# Shaping a minibinder interface against a DUF4192 family protein

The target was a DUF4192 family protein from Bifidobacterium, possibly just one domain of it.

Target sequence: MEATQCGIVPSMGLPKPESGTTEEVHDMGGICNGDDGGKCKGGYEYDLRSRIQEPRSSEAGVGERLMSFSERELDDTGRLLRERCREGGMCDAIRAYLQNPLDHWMDALRCGEGLGRTDMAAFAVGMNRTLAIRDALLISIILDEERCPREFLLDFASRPMLPRNARRLEKLLSESFHDAAAHPDMKRCSRGIGTLFDIIEAVPESYHVQPLAVIGYVLWWLGDDRAMLCAMRALAIDEGCSLAAIVCSAVHRHVGPAWIGETTGDTP

Starting binder sequence: MTYEERIRELVDKLDSEEIKEAVDEYLDEDGDDFYILSWFQMLYNQAEDDGDEAAEIYREIAEVLEEMLAD

Predicted structure:
Amino acid sequence: MEATQCGIVPSMGLPKPESGTTEEVHDMGGICNGDDGGKCKGGYEYDLRSRIQEPRSSEAGVGERLMSFSERELDDTGRLLRERCREGGMCDAIRAYLQNPLDHWMDALRCGEGLGRTDMAAFAVGMNRTLAIRDALLISIILDEERCPREFLLDFASRPMLPRNARRLEKLLSESFHDAAAHPDMKRCSRGIGTLFDIIEAVPESYHVQPLAVIGYVLWWLGDDRAMLCAMRALAIDEGCSLAAIVCSAVHRHVGPAWIGETTGDTP
Amino acid sequence: MTYEERIRELVDKLDSEEIKEAVDEYLDEDGDDFYILSWFQMLYNQAEDDGDEAAEIYREIAEVLEEMLAD
């Protein structure tokens, strides 16, 4: 029933909050604030915190007409995707759907270019209707491009159930989660979070759930305690969002990636 | 009948080589449970919106998958 909407819990390789050794010794936010508010990365923490606290509703380069979507516009985009899936099959339809938007998404991560209006609609609808697209965007933010290249993202988004994709995703996530040297790219993560907020601010609330869940996951991956806030916002709109539930559980149980260190703090 | 046999029987009623190939790979090589289930749920929702007779088959496949994963 709802298990089918649980997101990617088993495939994400997220450790269940059993935390393994019981030495779950840190507040999820503590490491990110190691430099006294900006100590973890200096300017990174200030930039990320600002983007999280302030909706990017200002003139992100466009008047309100250009950066605002109606429910109907997005529903129409979803209908077109569905028609393509029926006509040519899911795999080919998803690959064609992402062909150009994914290039622009990767440019946004590489250098901070903003998404165009068509790309924003494509991702808002794509994440809403196809959880594999949501998860492809998520891993593109938290993993480097060498391990997670465009071709893998397309293959995964279009055929995520295949064993080769399942094994590769699990390996990448498990390795990154358990490797204390696998530091996330803070600028890439900040750009990804910012781009997702740009989408959220342009679309109706019914399309906010998945982007908020992804932001919550990325913040959790970074050890930022505002992950809970974003995840709870997603759950307030759609209680069935399993990705957001996973984030809340991980934060509540003080489970986080190994790079976040634990050199200080109490041992329970 | 095993869950695998039930799923294959239902998939055989579909006229889609893409679905048959994906299910075969999933079952033969322990593919990802969440994404295969999510895929059939999406196929069901789309077929329901379109009035496609295949909708019931997609729903039954999703039910068998849910039962299999609950065990």

All structures and effects on binding were computed from a model's assessment of the interface, and none was measured.

## Helix 4 and the acidic end of helix 3

The first trial, A70E, replaced an alanine in the binder's helix 4 that made no lasting contact with the target. Carrying A70E, the binder was predicted to bind about as well as its parent, the best design up to that point. The glutamate found no steady partner either, and the mutation was not kept.

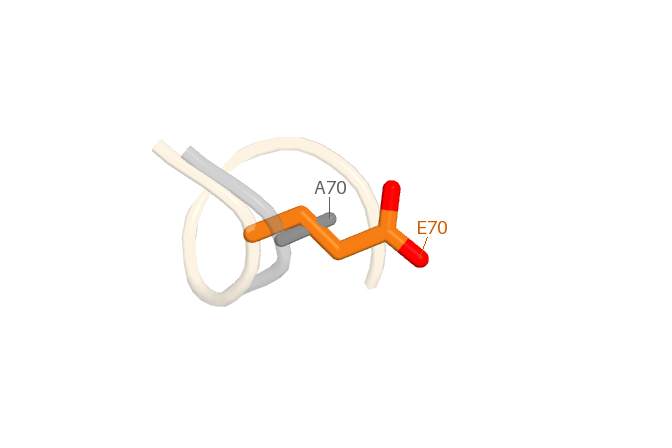
A70E, with the old side chain gray and the new one orange; target residues, blue in close-ups, are too distant to appear here. In every panel, a dashed line is a polar contact in that particular model; the text goes by what most predictions agree on, which may be fewer bonds.

D49E lengthened a side chain on the binder's helix 3 that formed a salt bridge with target R82. This made no real difference to predicted binding. E49 kept the bridge and also lay against R82, suggesting that either acid could serve. The parent retained D49.

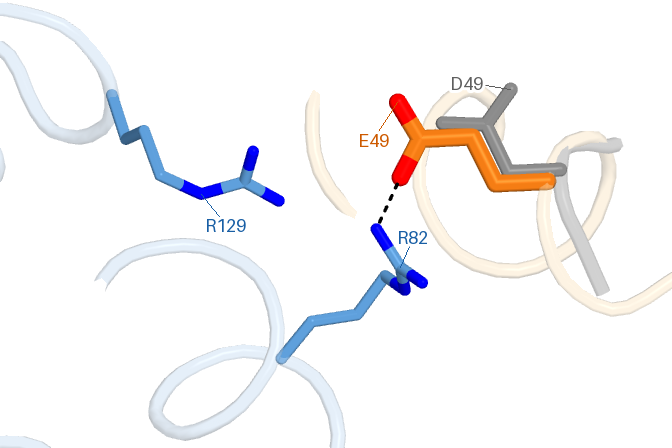
D49E beside target R82 and R129.

Next door, binder D50 paired with target R86, and D50W replaced it with a large aromatic residue. The prediction: a worse binder. The model could not place W50 reliably, so its contacts offered no explanation, though losing a negative charge beside an arginine was a plausible cost. D50 stayed.

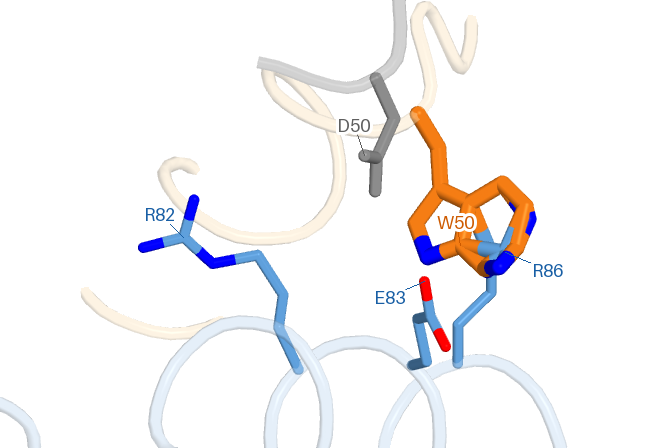
D50W with target R82, E83 and R86.

## Helix 3 and the loop leading into it

I36A trimmed a residue early in the binder's helix 3 that rested against target M161. With I36A, the modelled complex seemed more tightly bound, and this variant became the parent.

Alanine still touched M161, and the binder's helix 2 gained contacts: Y26 reached target M161, while E25 met target P163 and formed a salt bridge with R164. Binder E18 and Y35 lost their packing against target M90 and A132, respectively. Removing the branched isoleucine may have let the binder settle more comfortably around M161.

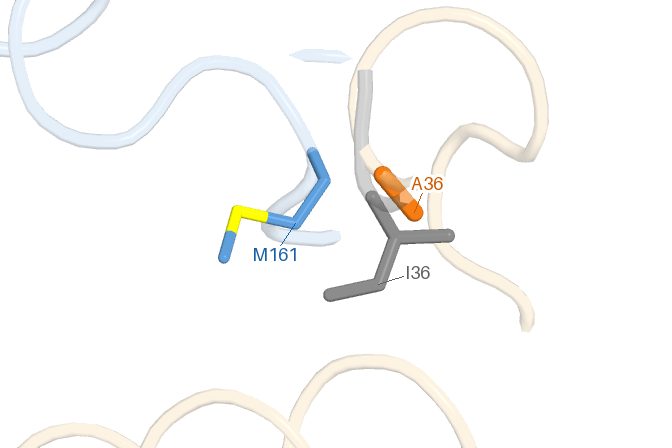
I36A next to target M161.

In this parent, binder D50 lay against target R82 and R86 and formed salt bridges with both. D50Y exchanged it for tyrosine. In that event, affinity was expected to fall sharply, and the mutation was dropped. Y50 had no dependable position in the model, but both aromatic replacements had removed the charge, pointing to a preference for an acid near these arginines.

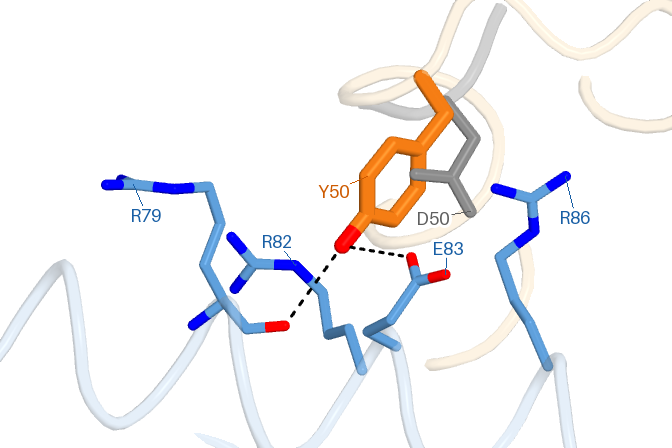
D50Y among target R79, R82, E83 and R86.

D32S changed the loop between the binder's helices 2 and 3, where D32 shared a main-chain hydrogen bond with target M161. Carrying D32S, the binder formed a stronger predicted interaction than the parent, and the mutation was kept.

Serine preserved the hydrogen bond and added packing against M161, although binder E25, F34 and M42 lost contact with target P163, C6 and I94, respectively. A small, neutral side chain probably suited the nonpolar methionine better than a carboxylate, which is costly to shield from water.

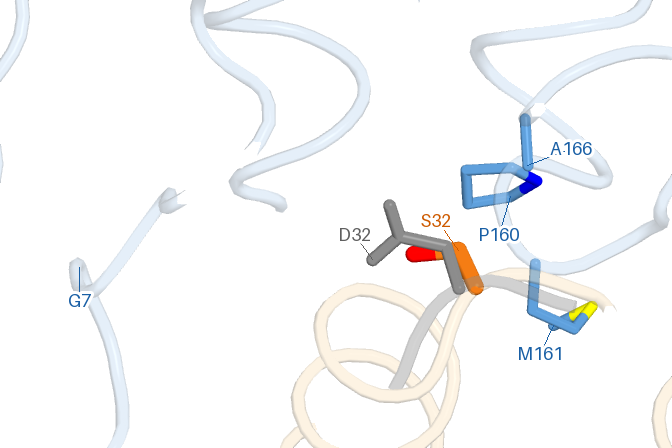
D32S with target G7, P160, M161 and A166.

Q46M, farther along helix 3, replaced a glutamine whose only packing partner was target R82. It helped predicted binding and was carried forward. M46 reached target L81 and C85 as well as R82, so a flexible, nonpolar chain apparently fitted this helical surface better than an amide. Binder W39 also gained a hydrogen bond to the backbone of target S158, and binder D50 gained packing against target R82.

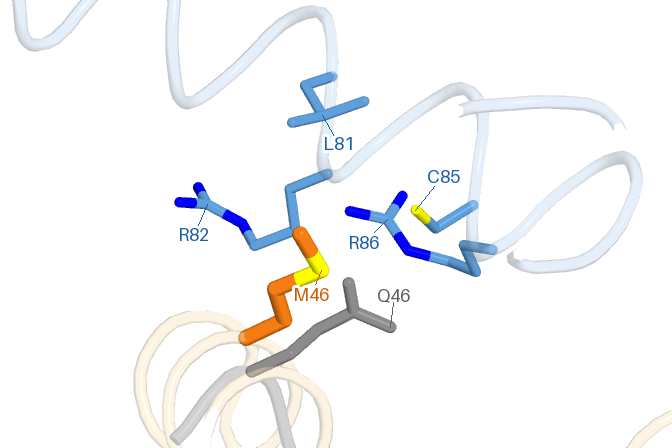
Q46M facing target L81, R82, C85 and R86.

Near the start of helix 3, binder F34 lay against target C6, G7 and L131. F34I swapped its ring for a smaller, branched side chain. The computed result: no appreciable change in binding. I34 only grazed L131, but binder Y35 and S38 now packed against that leucine, perhaps making up the loss. The parent kept F34.

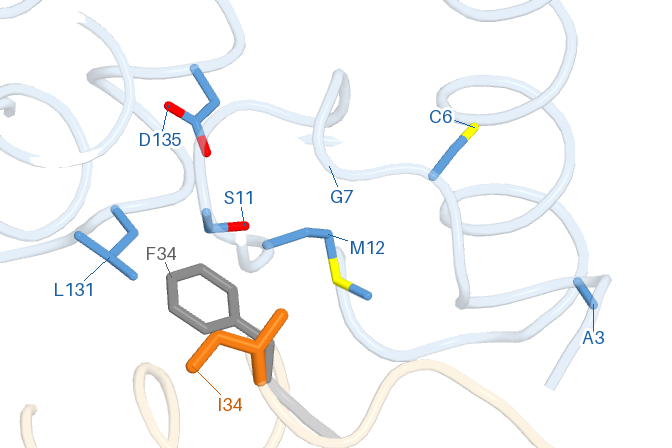
F34I with nearby target residues, including C6, G7, L131 and D135.

## Helix 2 and the target's M161 region

Y26I removed an aromatic ring on the binder's helix 2 that leaned on target M161. With Y26I, the modelled complex seemed far more loosely bound, so Y26 stayed.

Isoleucine still touched M161, but the surrounding contacts thinned. Binder S32 lost its main-chain hydrogen bond to that methionine, binder Y35 stopped packing against it, and binder W39 lost its bond to target S158. The ring probably helped seat this whole stretch of the target.

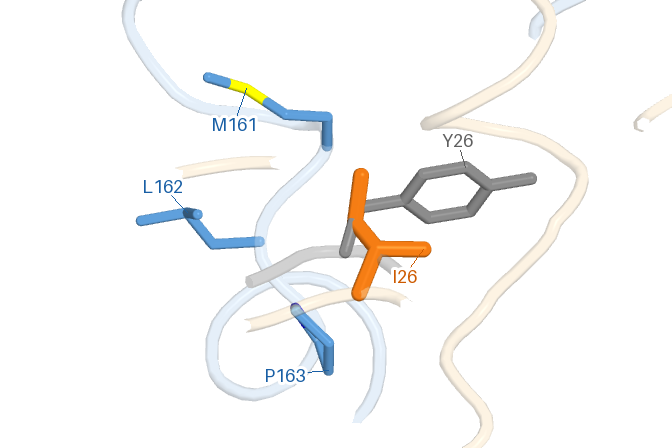
Y26I beside target M161, L162 and P163.

The neighbouring binder residue, E25, touched target L162 and formed a salt bridge with R164. E25Y put a tyrosine there. Affinity was predicted to drop steeply, and the parent was left unchanged. Y25 kept the L162 contact, but the bridge disappeared, as did the bond from binder W39 to target S158. This trial alone could not separate the cost of those losses from that of accommodating a bulky ring.

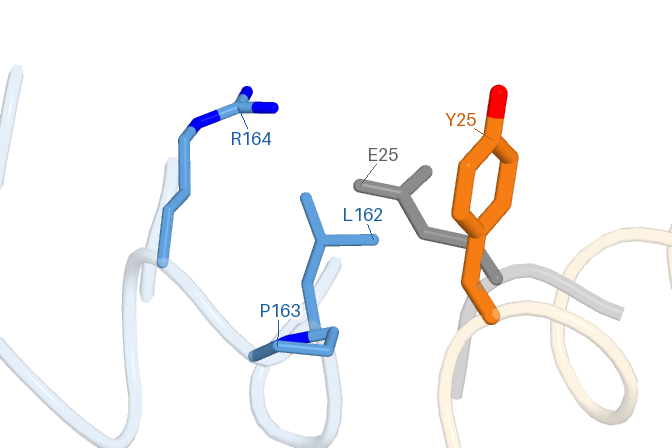
E25Y with target L162, P163 and R164.

## The target's T130 and L131

Binder S38, on helix 3, only brushed target T130, L131 and A132. S38D gave it a longer, charged side chain. Carrying S38D, the binder engaged the target more strongly in the prediction and became the new parent.

D38 packed against T130 and L131 and formed hydrogen bonds with T130 and the backbone of L131. A target helix begins here, and the exposed backbone NH groups at helix starts often favor a carboxylate, which may explain the gain. The bond from binder W39 to target S158 was lost here too, so it was apparently dispensable.

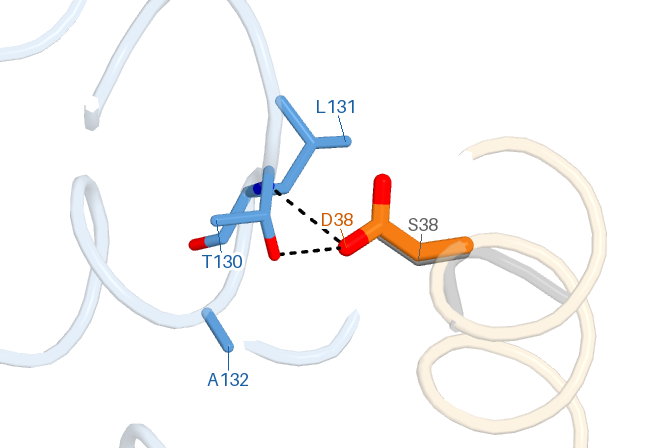
S38D alongside target T130, L131 and A132.

D38N then turned the aspartate bonded to target T130 and L131 into a neutral amide of similar shape. This hurt predicted binding, and D38 was retained. Asparagine made both hydrogen bonds and still lay against L131, but lost the packing on T130. That packing, or the stronger hydrogen bonds of a charged acceptor, probably gave aspartate its advantage.

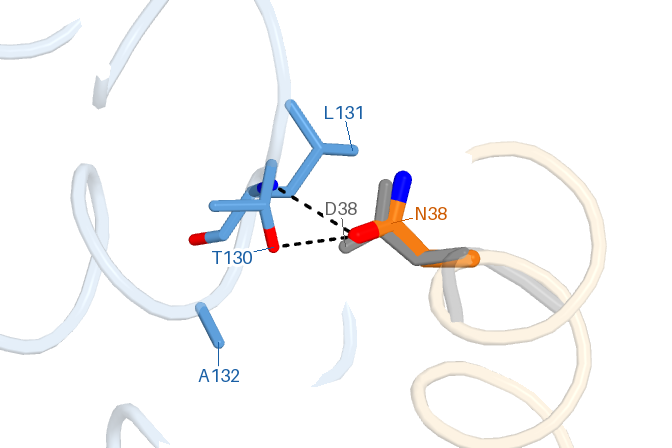
D38N alongside target T130, L131 and A132.

## The surfaces around target M161 and M90

E25L placed leucine at the helix 2 position where glutamate contacted target L162 and paired with R164. The prediction: essentially unchanged binding, and E25 stayed. L25 kept the L162 contact without the salt bridge. Losing the bridge was therefore unlikely to explain the large penalty for E25Y, and tyrosine's size or shape was the likelier cause.

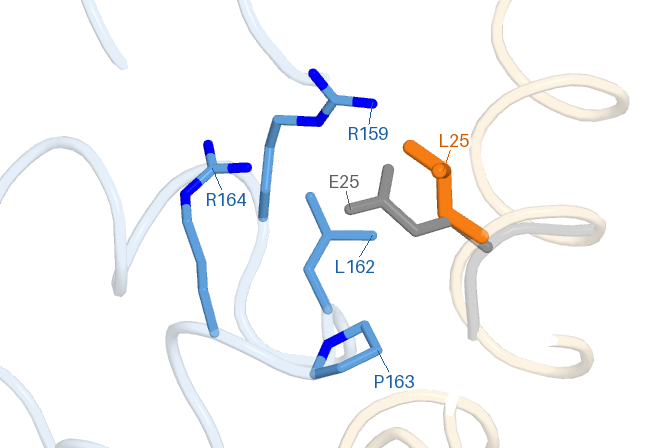
E25L with target R159, L162, P163 and R164.

Y26F removed only the hydroxyl from the binder ring resting on target M161. With Y26F, the modelled complex seemed just as tightly bound. F26 maintained the contact, and binder E25 gained a salt bridge with target R159. Set beside Y26I, this suggested that the ring mattered and the hydroxyl contributed little. The parent kept its tyrosine.

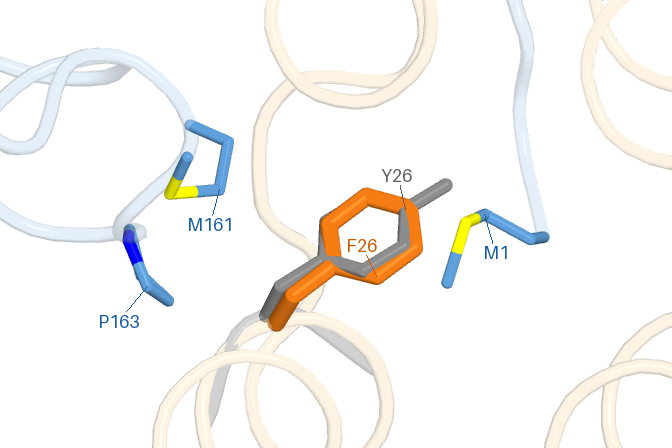
Y26F near target M1, M161 and P163.

A36M put a long side chain in place of the helix 3 alanine touching target M161. Affinity was expected to stay put, and the mutation was not adopted. Binder M36 contacted M161, while binder Y26 no longer did. Since methionine was tolerated, small size alone seemed not to explain alanine's advantage over isoleucine. Branching close to the backbone may have been the obstacle.

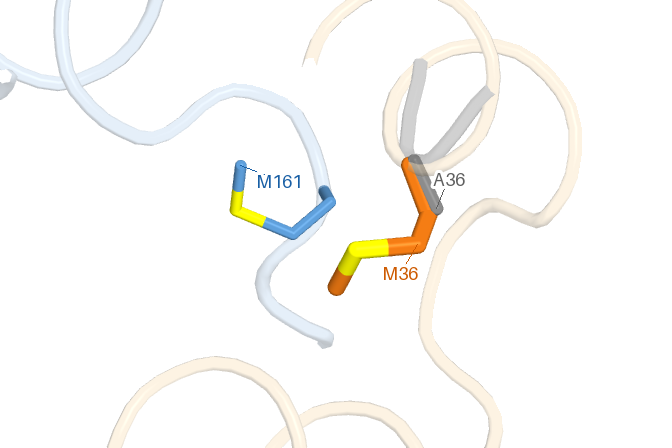
A36M next to target M161.

Binder W39, on helix 3, spanned target M90 and M161, and W39F reduced it to a single ring. Carrying W39F, the binder formed a weaker predicted interaction than the parent, which kept W39.

Phenylalanine still reached both methionines. However, binder E18 lost its packing against target M90, and binder E25 switched its salt bridge from target R164 to R159. The broader indole probably filled the space between the methionines better, although the contacts did not establish this.

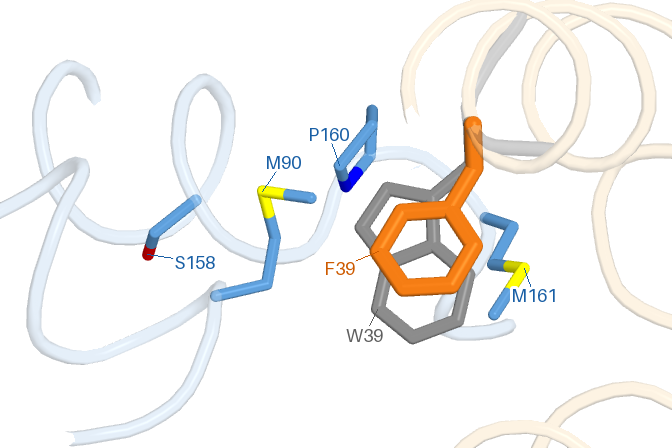
W39F with target M90, S158, P160 and M161.

One helical turn along, L43W enlarged a binder leucine that sat against target M90. It neither helped nor hurt predicted binding appreciably, and L43 stayed. W43 touched the same methionine, while binder E18 lost its packing there. The extra bulk found no new partner, which may be why it brought no benefit.

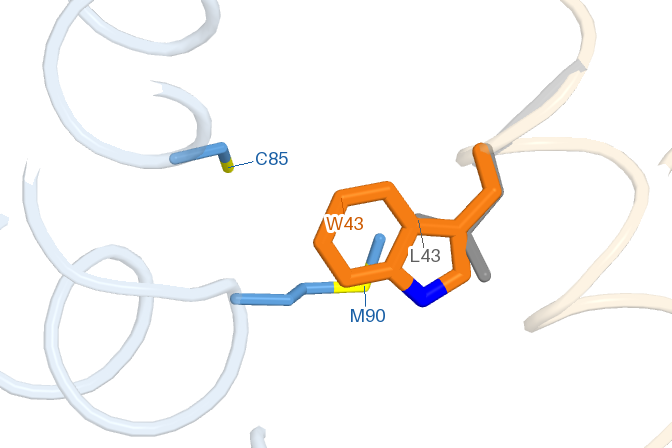
L43W beside target C85 and M90.

## The whole interface

The best design overall carried D32S/I36A/S38D/Q46M. Its interface was modelled with confidence, and it was predicted to bind far better than the starting design.

Final binder sequence: MTYEERIRELVDKLDSEEIKEAVDEYLDEDGSDFYALDWFQMLYNMAEDDGDEAAEIYREIAEVLEEMLAD

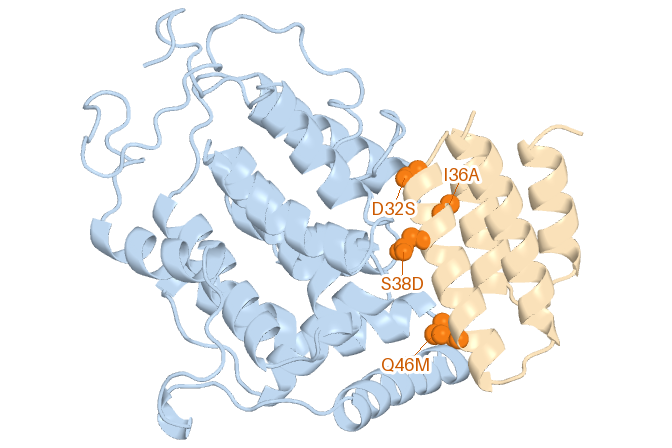
The final complex, with the target pale blue, the binder pale orange and the side chains changed by D32S/I36A/S38D/Q46M as orange spheres.

The predictions favored a binder that enclosed target M161, using an aromatic ring at position 26, serine at 32, an unbranched residue at 36 and tryptophan at 39, which also reached target M90. They favored aspartate at binder position 38 for target T130 and L131, methionine at 46 for the surface around target R82 and C85, and aspartate at 50 for target R82 and R86. Binder E18, E29, Y35 and M42 also contacted the target, Y35 extensively, but their preferences went untested.

Binder positions 25, 34, 43, 49 and 70 each tolerated a substitution without a clear predicted gain. The choices that the predictions disfavored were tyrosine at 25, isoleucine at 26 or 36, asparagine in place of aspartate at 38, a smaller ring at 39 and an aromatic residue in place of the acid at 50.